Stepwise changes to a nanobody against a Bacteroidota type II secretion system protein

The target is a type II secretion system protein from Bacteroidota: MVLPNQTSVISQAKAIEAQAMLNQVYGLEKSYFYRHSKYSGSIDEIGFEQEKTVDEGGQAVYRIEITEASANSFTAKATAVADLDDDGSFNTWQIDSKKMLEETTKE

The starting nanobody, numbered sequentially rather than by an antibody scheme: QVQLQESGGGLVQAGGSLRLSCAASGRGVTLLVMGWFRQAPGKEREFVAAIRWLDGRTNYADSVKGRFTISRDNAKNTVYLQMNSLKPEDTAVYYCAAYARDAYGIYEWYWGQGTQVTVSS

Folding the sequences together gives this model.
């Protein structure tokens, strides 16, 4: 068994943060849907509290947004605010109303 | 380990301007965000401004928007804070800060020693 390098392990831990935040958004959107018969495009409206990111003087490395919302579906995205794997891009994860959680830009 | 060296503080009259500089040095470290915080006597340290190293996107505290401008020189690993229209309320020790990844992949905030800015009325 090959031990993962330290960068890979740490970036996986940060990705767990993104995944946990998106699962929280999913639950809040489902609760909103049962009350309103539609999904919300506003993280504030569903009650998600976004922690300040490192580029805002806080500690979070991912920013959450709902990128699509309708009566039948939603998509939410977590975008890294720093280049976590030195690949020149910002890592992203997304979840949708079918609870399909996936990394959309690898770090 | 990252070392941060601030310069450019001093005494200035209200309405005046100052430019702060902060140079980052250290081996095997990747800068991700650099910025400035400040602390006035008897107050908690507060965020002032930051710039993302990869793409240069900036963020400012509401109290300084329109008066302060953060910028960078990637070649020198240096961040600048242009402070215009200074007010006595801007009097504080200004700390340079960097969020960086070390050679082992550990993400940490690094802090400078601080530079005093005093704005007289």
């Amino acid at each position: 068994m090959v031990l993962p390098n330290q960068t890979s392990v740490i970036s996986q831990a940060k990705a767990i943060e993104a995944q946990a935040m998106l699962n929280q958004v999913y639950g809040l959107e489902k609760s909103y849907f049962y009350r309103h018969s539609k999904y919300s495009g506003s993280i504030d409206e569903i009650g998600f509290e976004q922690e300040k990111t490192v580029d805002e003087g806080g500690q979070a490395v991912y920013r959450i947004e709902i990128t699509e919302a309708s009566a039948n579906s939603f998509t939410a995205k977590a975008t890294a605010v720093a280049d976590l794997d030195d690949d020149g891009s910002f890592n992203t994860w997304q979840i949708d109303s079918k609870k399909m959680l996936e990394e959309t830009t690898k770090e | 380990q990252v070392q941060l060296q601030e310069s450019g503080g001093g005494l200035v009259q209200a309405g005046g301007s100052l430019r702060l500089s902060c140079a980052a040095s250290g081996r095997g470290v990747t800068l991700l965000v650099m910025g400035w915080f400040r602390q006035a006597p008897g107050k908690e340290r507060e965020f002032v401004a930051a710039i993302r190293w990869l793409d240069g996107r900036t963020n400012y505290a509401d109290s300084v928007k329109g008066r302060f401008t953060i910028s960078r020189d990637n070649a020198k690993n240096t961040v600048y804070l242009q402070m215009n229209s200074l007010k006595p309320e801007d009097t504080a020790v200004y700390y340079c800060a960097a969020y960086a990844r070390d050679a082992y992949g550990i993400y940490e905030w690094y802090w400078g020693q601080g530079t005093q800015v005093t704005v007289s009325s």

None of these binders has been made or assayed, so all structures and binding effects are predictions.

The first step introduces p.Arg52Gln/p.Asp55Asn, and the predicted interaction weakens sharply. In the starting CDR2, Arg52 lies against target Asp55 and Phe90, and the binder's own Asp55 also touches Phe90. Both swaps replace a charge with a neutral amide, but the variant cannot be placed reliably on the target, and neither swap can be blamed alone.

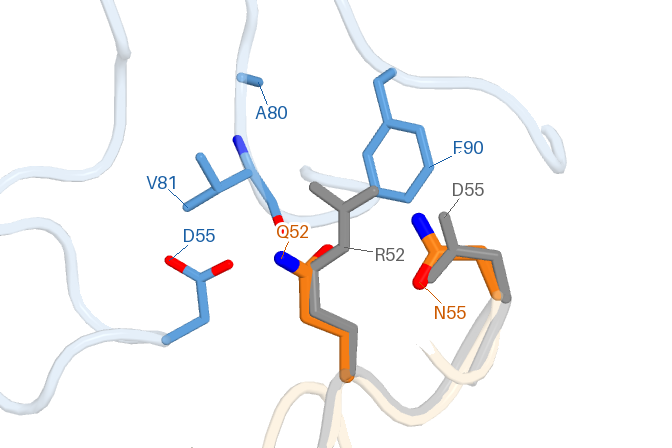
The p.Arg52Gln/p.Asp55Asn variant laid onto the earlier pose, with old side chains gray, new ones orange, and target Asp55, Ala80, Val81 and Phe90 blue. The close-ups each come from a single predicted structure, whose polar contacts are dashed; the text follows the consensus of the predictions, so the two can differ.

Next, p.Val33Ile/p.Tyr99Trp renders the modelled binder stickier. In CDR1, Ile33 keeps valine's contact with target Asp55 and adds Val54, while Trp99 in CDR3 covers target Val54 and Val61 as tyrosine does. Elsewhere, binder Tyr107 gains target Lys14 and binder Ile106 loses target Ile10. Extra nonpolar surface around the target valines plausibly helps, and both swaps enter the parent sequence, the design on which later steps build.

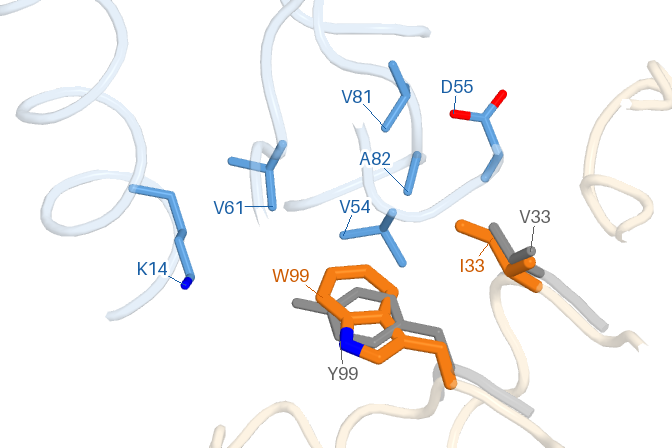
The p.Val33Ile/p.Tyr99Trp swaps, with target residues including Val54, Asp55 and Val61.

The p.Tyr107Trp variant is predicted to be a much weaker binder than the parent sequence. Tyr107 in CDR3 rests on target Ile10, Lys14 and Leu84 and hydrogen bonds to the Leu84 backbone. The larger indole may not fit there, although there is no dependable pose to confirm it.

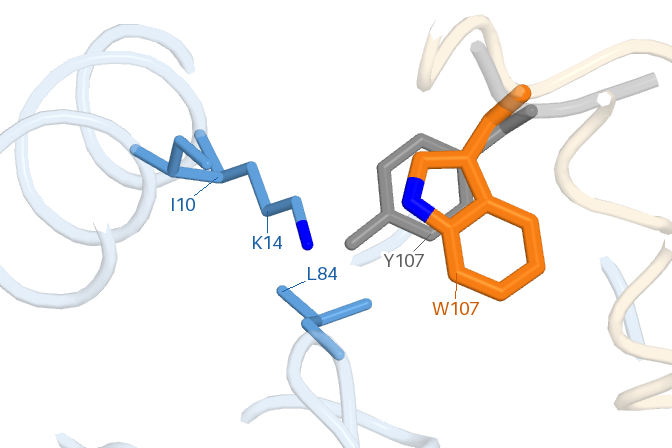
The p.Tyr107Trp swap beside target Ile10, Lys14 and Leu84.

The p.Ile33Tyr/p.Asp55Ile variant is expected to bind far less avidly than the parent sequence. One swap puts a bulky ring where Ile33 meets target Val54 and Asp55, and the other removes the binder's carboxylate beside target Phe90. No convincing complex emerges, and either could be responsible.

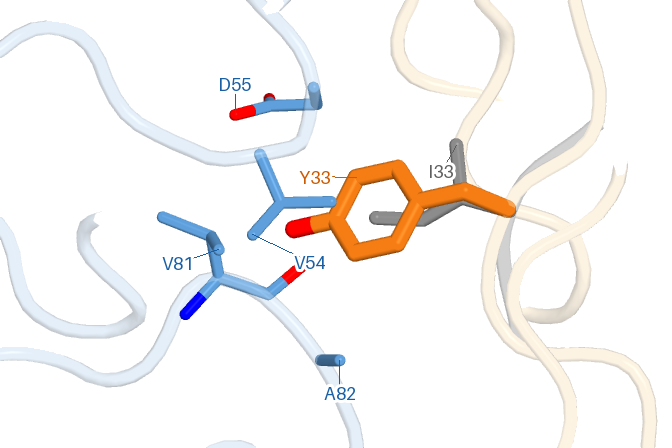
The p.Ile33Tyr swap laid onto the earlier pose, near target Val54, Asp55, Val81 and Ala82.

Once p.Arg52Leu/p.Trp109Met is introduced, computed binding falls steeply. The binder gives up the arginine lying along target Asp55 and Phe90, together with the CDR3 indole on target Val54. Smaller hydrophobic side chains may cover these surfaces poorly, but their placement is too uncertain to tell.

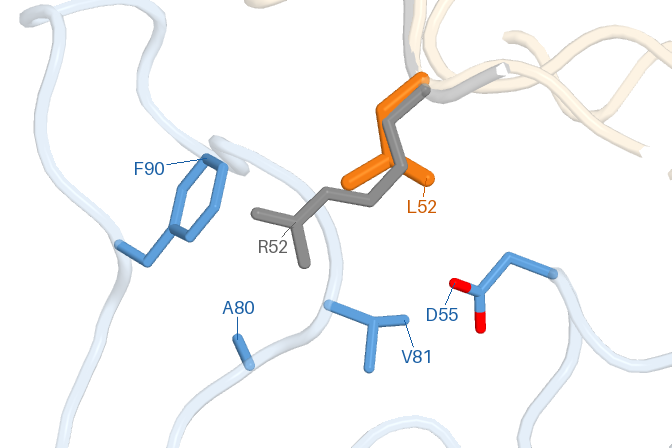
The p.Arg52Leu swap with target Asp55, Ala80, Val81 and Phe90.

The pair p.Arg52Lys/p.Asn59Ala leaves the binder much less sticky in the prediction, with no well-defined pose. In the parent sequence, CDR2 Asn59 hydrogen bonds to both the backbone and side chain of target Asp55 and touches Glu56. Alanine's methyl cannot make those bonds, which probably matters, though the Arg52 contact with that same aspartate is altered too.

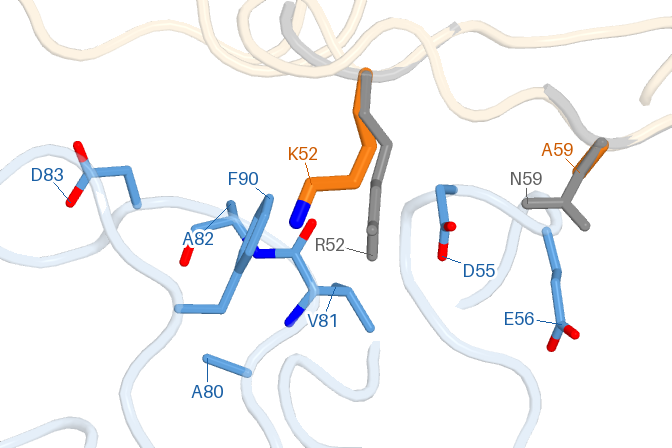
The p.Arg52Lys/p.Asn59Ala variant laid onto the earlier pose, with target residues including Asp55, Glu56 and Phe90.

The p.Leu32Ile/p.Leu54Arg variant is modelled as a far weaker binder, and its position on the target is unresolved. Leu32 in CDR1 normally touches target Ala82, while Leu54 in CDR2 lies along target Asp83, Gly88, Ser89 and Phe90. Either the shifted branch of isoleucine or the long, charged arginine could disturb this packing.

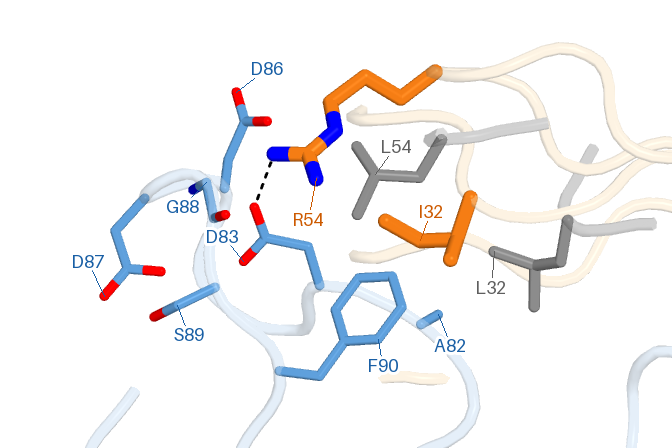
The p.Leu32Ile/p.Leu54Arg swaps, with target residues including Ala82, Asp83, Gly88, Ser89 and Phe90.

On its own, p.Arg52Lys is expected to bind less avidly than the parent sequence, again without a trustworthy pose. Lysine keeps the charge, so the contact with target Asp55 and Phe90 seems to depend on arginine's reach or flat guanidinium group. The loss is smaller than with p.Arg52Lys/p.Asn59Ala, suggesting that binder Asn59 makes its own contribution.

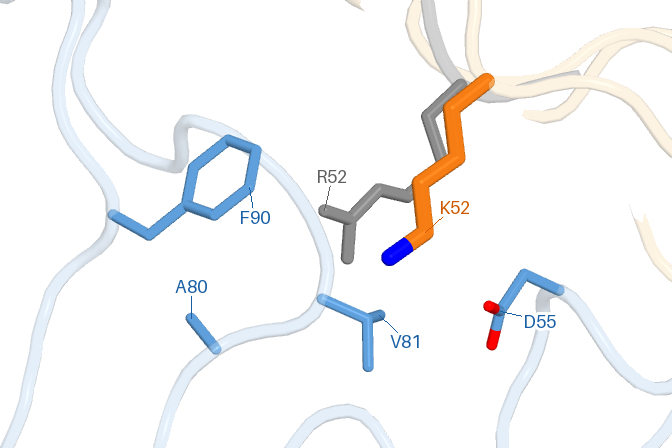
The p.Arg52Lys swap near target Asp55, Ala80, Val81 and Phe90.

With p.Leu54His/p.Arg101Tyr, the predicted interaction weakens greatly. Arg101 in CDR3 hydrogen bonds to the target Leu84 backbone and forms a salt bridge with Asp86, which tyrosine cannot reproduce. Histidine meanwhile brings a polar ring to the leucine's place beside target Phe90. The new contacts cannot be read reliably, and the two effects remain entangled.

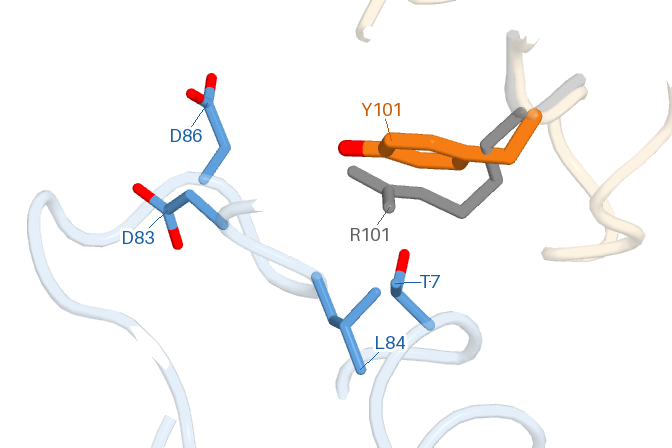
The p.Arg101Tyr swap with target Thr7, Asp83, Leu84 and Asp86.

In the following step, p.Met34Arg/p.Ile106Phe makes the modelled binder stickier. Ile106 in CDR3 has no persistent partner in the parent sequence, whereas Phe106 reaches target Gln6. Neither methionine nor arginine at CDR1 position 34 holds a target contact. The ring is the more obvious explanation, but it is not tested alone, and both swaps are carried forward.

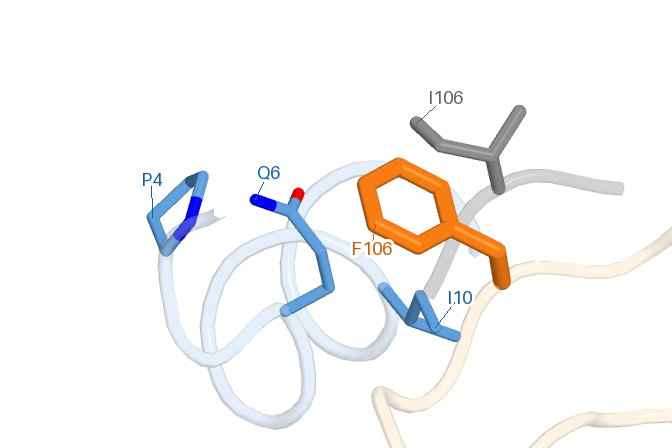
The p.Ile106Phe swap beside target Pro4, Gln6 and Ile10.

The p.Asp55Val variant is predicted to be a much weaker binder than the new parent sequence. Valine still touches target Phe90, but binder Arg52 leaves that ring and forms a salt bridge with target Asp55, and binder Leu54 loses target Ser89. The binder's aspartate may help organize CDR2 for packing, a role the new salt bridge apparently cannot make up for.

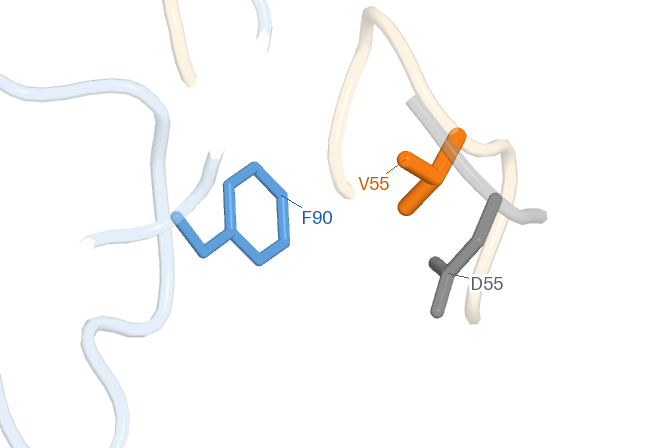
The binder's p.Asp55Val swap next to target Phe90.

The p.Tyr104Met variant is expected to bind about as well as the parent sequence. Tyr104 in CDR3 only grazes target Gln6 and Thr7, and methionine similarly brushes Gln6 and Ile10. There seems little side-chain contact to gain or lose, and tyrosine stays.

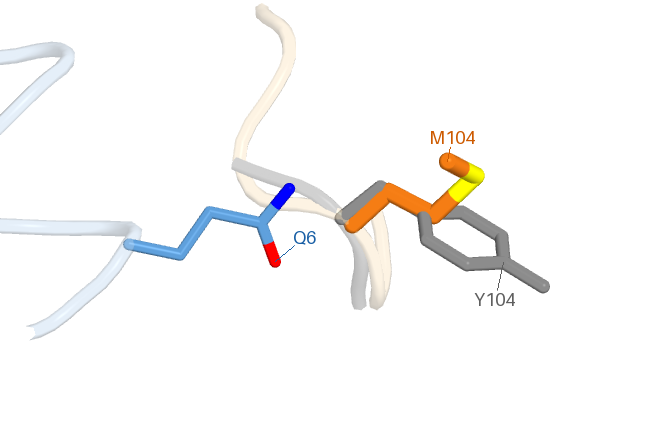
The p.Tyr104Met swap near target Gln6.

Once p.Trp99Phe is introduced, the computed interaction weakens. Trp99 by now spans target Val54, Val61 and Leu84, while phenylalanine reaches only Val54. Binder Leu54 picks up target Asp83, evidently without compensating. This argues that the breadth of the indole matters on this hydrophobic patch.

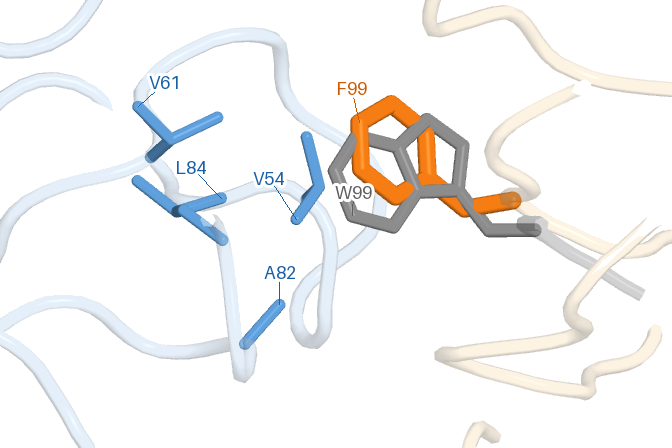
The p.Trp99Phe swap with target Val54, Val61, Ala82 and Leu84.

The swap p.Tyr104Arg leaves predicted binding essentially where it is, and is not kept. Arginine skims target Gln6, Thr7 and Ile10, much as tyrosine skims the first two. Aromatic, nonpolar and charged side chains thus fare alike, as one might expect at the rim of an interface.

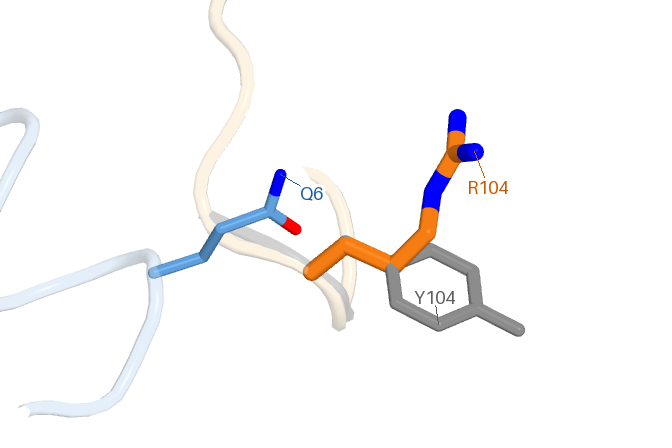
The p.Tyr104Arg swap near target Gln6.

The p.Arg52Thr/p.Arg101Val variant is modelled as a weaker binder than the parent sequence. Thr52 retains target Asp55 but loses Val81 and Phe90, and Val101 gives up both the Leu84 backbone bond and the Asp86 salt bridge. Binder Arg57 now pairs with target Asp55, binder Ile33 reaches target Ala82, and binder Leu54 trades target Ser89 for Asp83. These adjustments may cushion the loss of the two arginines.

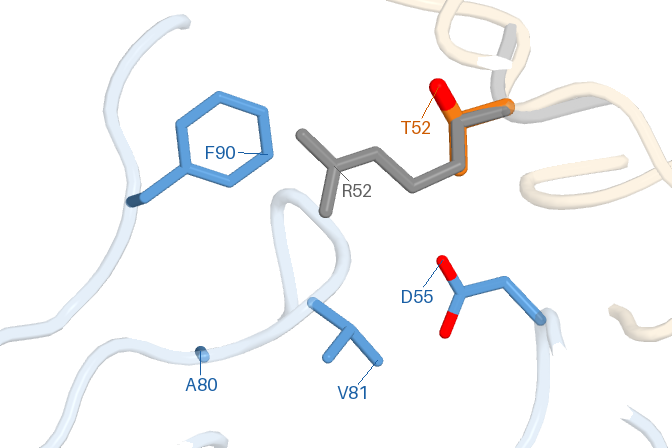
The p.Arg52Thr swap with target Asp55, Ala80, Val81 and Phe90.

The p.Trp99Val/p.Trp109Met variant is expected to bind far less avidly, and it finds no convincing placement. Both tryptophans of the parent sequence meet target Val54, with Trp99 extending to Val61 and Leu84. Shrinking them together probably leaves much of that nonpolar surface uncovered.

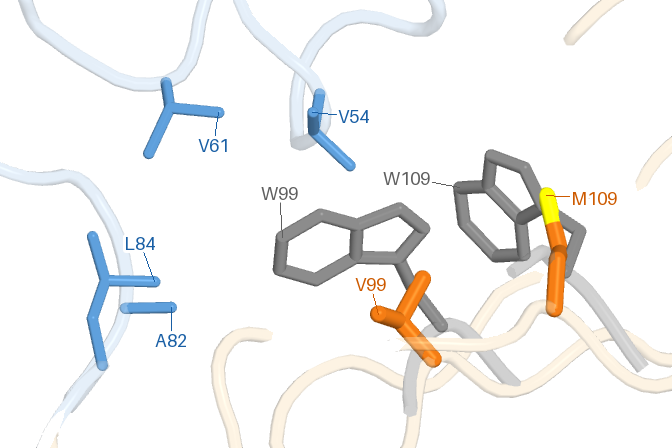
The p.Trp99Val/p.Trp109Met variant laid onto the earlier pose, with target Val54, Val61, Ala82 and Leu84.

With p.Phe106Tyr, the predicted interaction persists at about the same strength. The ring exchanges its contact with target Gln6 for one with Ile10, apparently an even trade, and the parent sequence keeps phenylalanine.

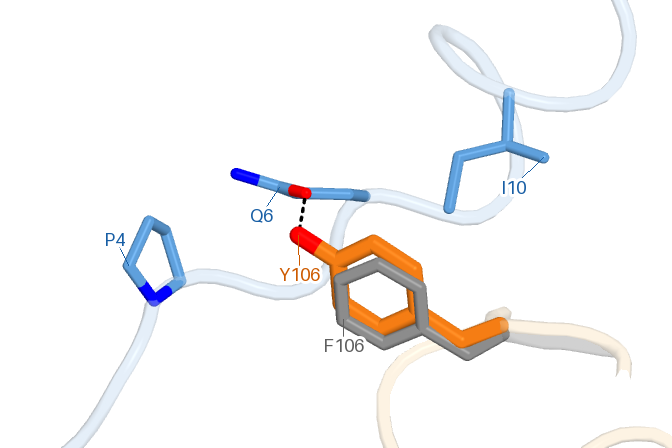
The p.Phe106Tyr swap beside target Pro4, Gln6 and Ile10.

The swap p.Tyr107Leu renders the modelled binder stickier and is adopted. Leucine stays on target Ile10 but loses tyrosine's packing and backbone hydrogen bond at Leu84. In return, binder Arg101 packs against target Asp86, binder Ala103 makes a backbone hydrogen bond to target Asn5, and binder Tyr104 meets target Leu3. A smaller residue may let CDR3 settle closer, which would also fit the poor result with tryptophan here.

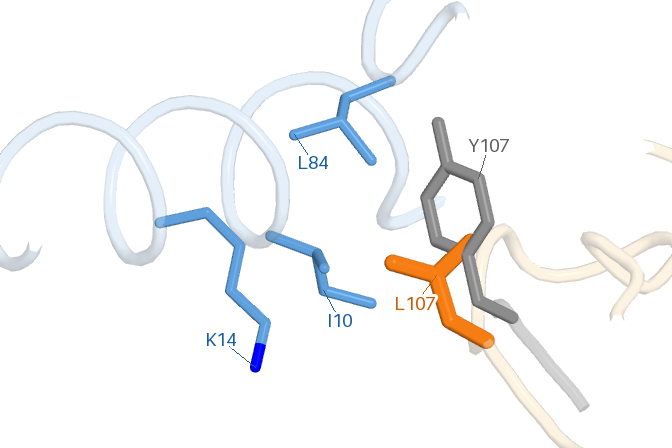
The p.Tyr107Leu swap beside target Ile10, Lys14 and Leu84.

The best design overall carries p.Val33Ile/p.Met34Arg/p.Tyr99Trp/p.Ile106Phe/p.Tyr107Leu. It is predicted to bind far better than the starting nanobody, with moderate confidence in the modelled interface.

Its sequence is: QVQLQESGGGLVQAGGSLRLSCAASGRGVTLLIRGWFRQAPGKEREFVAAIRWLDGRTNYADSVKGRFTISRDNAKNTVYLQMNSLKPEDTAVYYCAAWARDAYGFLEWYWGQGTQVTVSS

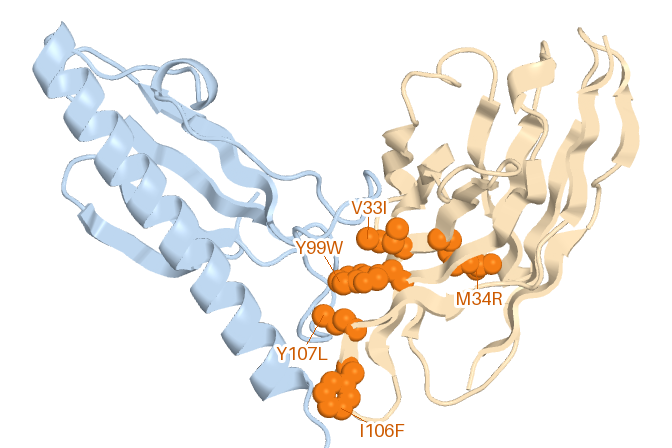
The whole final complex, with the target pale blue, the binder pale orange, and side chains that differ from the start as orange spheres.

The predictions favor broad hydrophobic cover of target Val54, Val61, Ala82 and Leu84, supplied by binder Trp99 with Leu32, Ile33 and Trp109 around it. The target loop from Asp55 to Gly57 takes hydrogen bonds from binder Asn59 and packing from framework Phe37 and Phe47. Around target Phe90, the preferred binder residues are Arg52, Leu54 and Asp55, with single swaps supporting the arginine and aspartate. Binder Arg101 supplies a positive partner for target Asp86, although it is only ever changed alongside another residue.

Near the target's N-terminus, the predictions favor leucine over larger aromatics at binder position 107, accept phenylalanine or tyrosine at 106, and tolerate varied side chains at 104, whose backbone bonds to that of target Gln6 in the final model. They argue against shrinking Trp99, putting tryptophan at 107, making binder Asp55 hydrophobic, or replacing Arg52, even with lysine.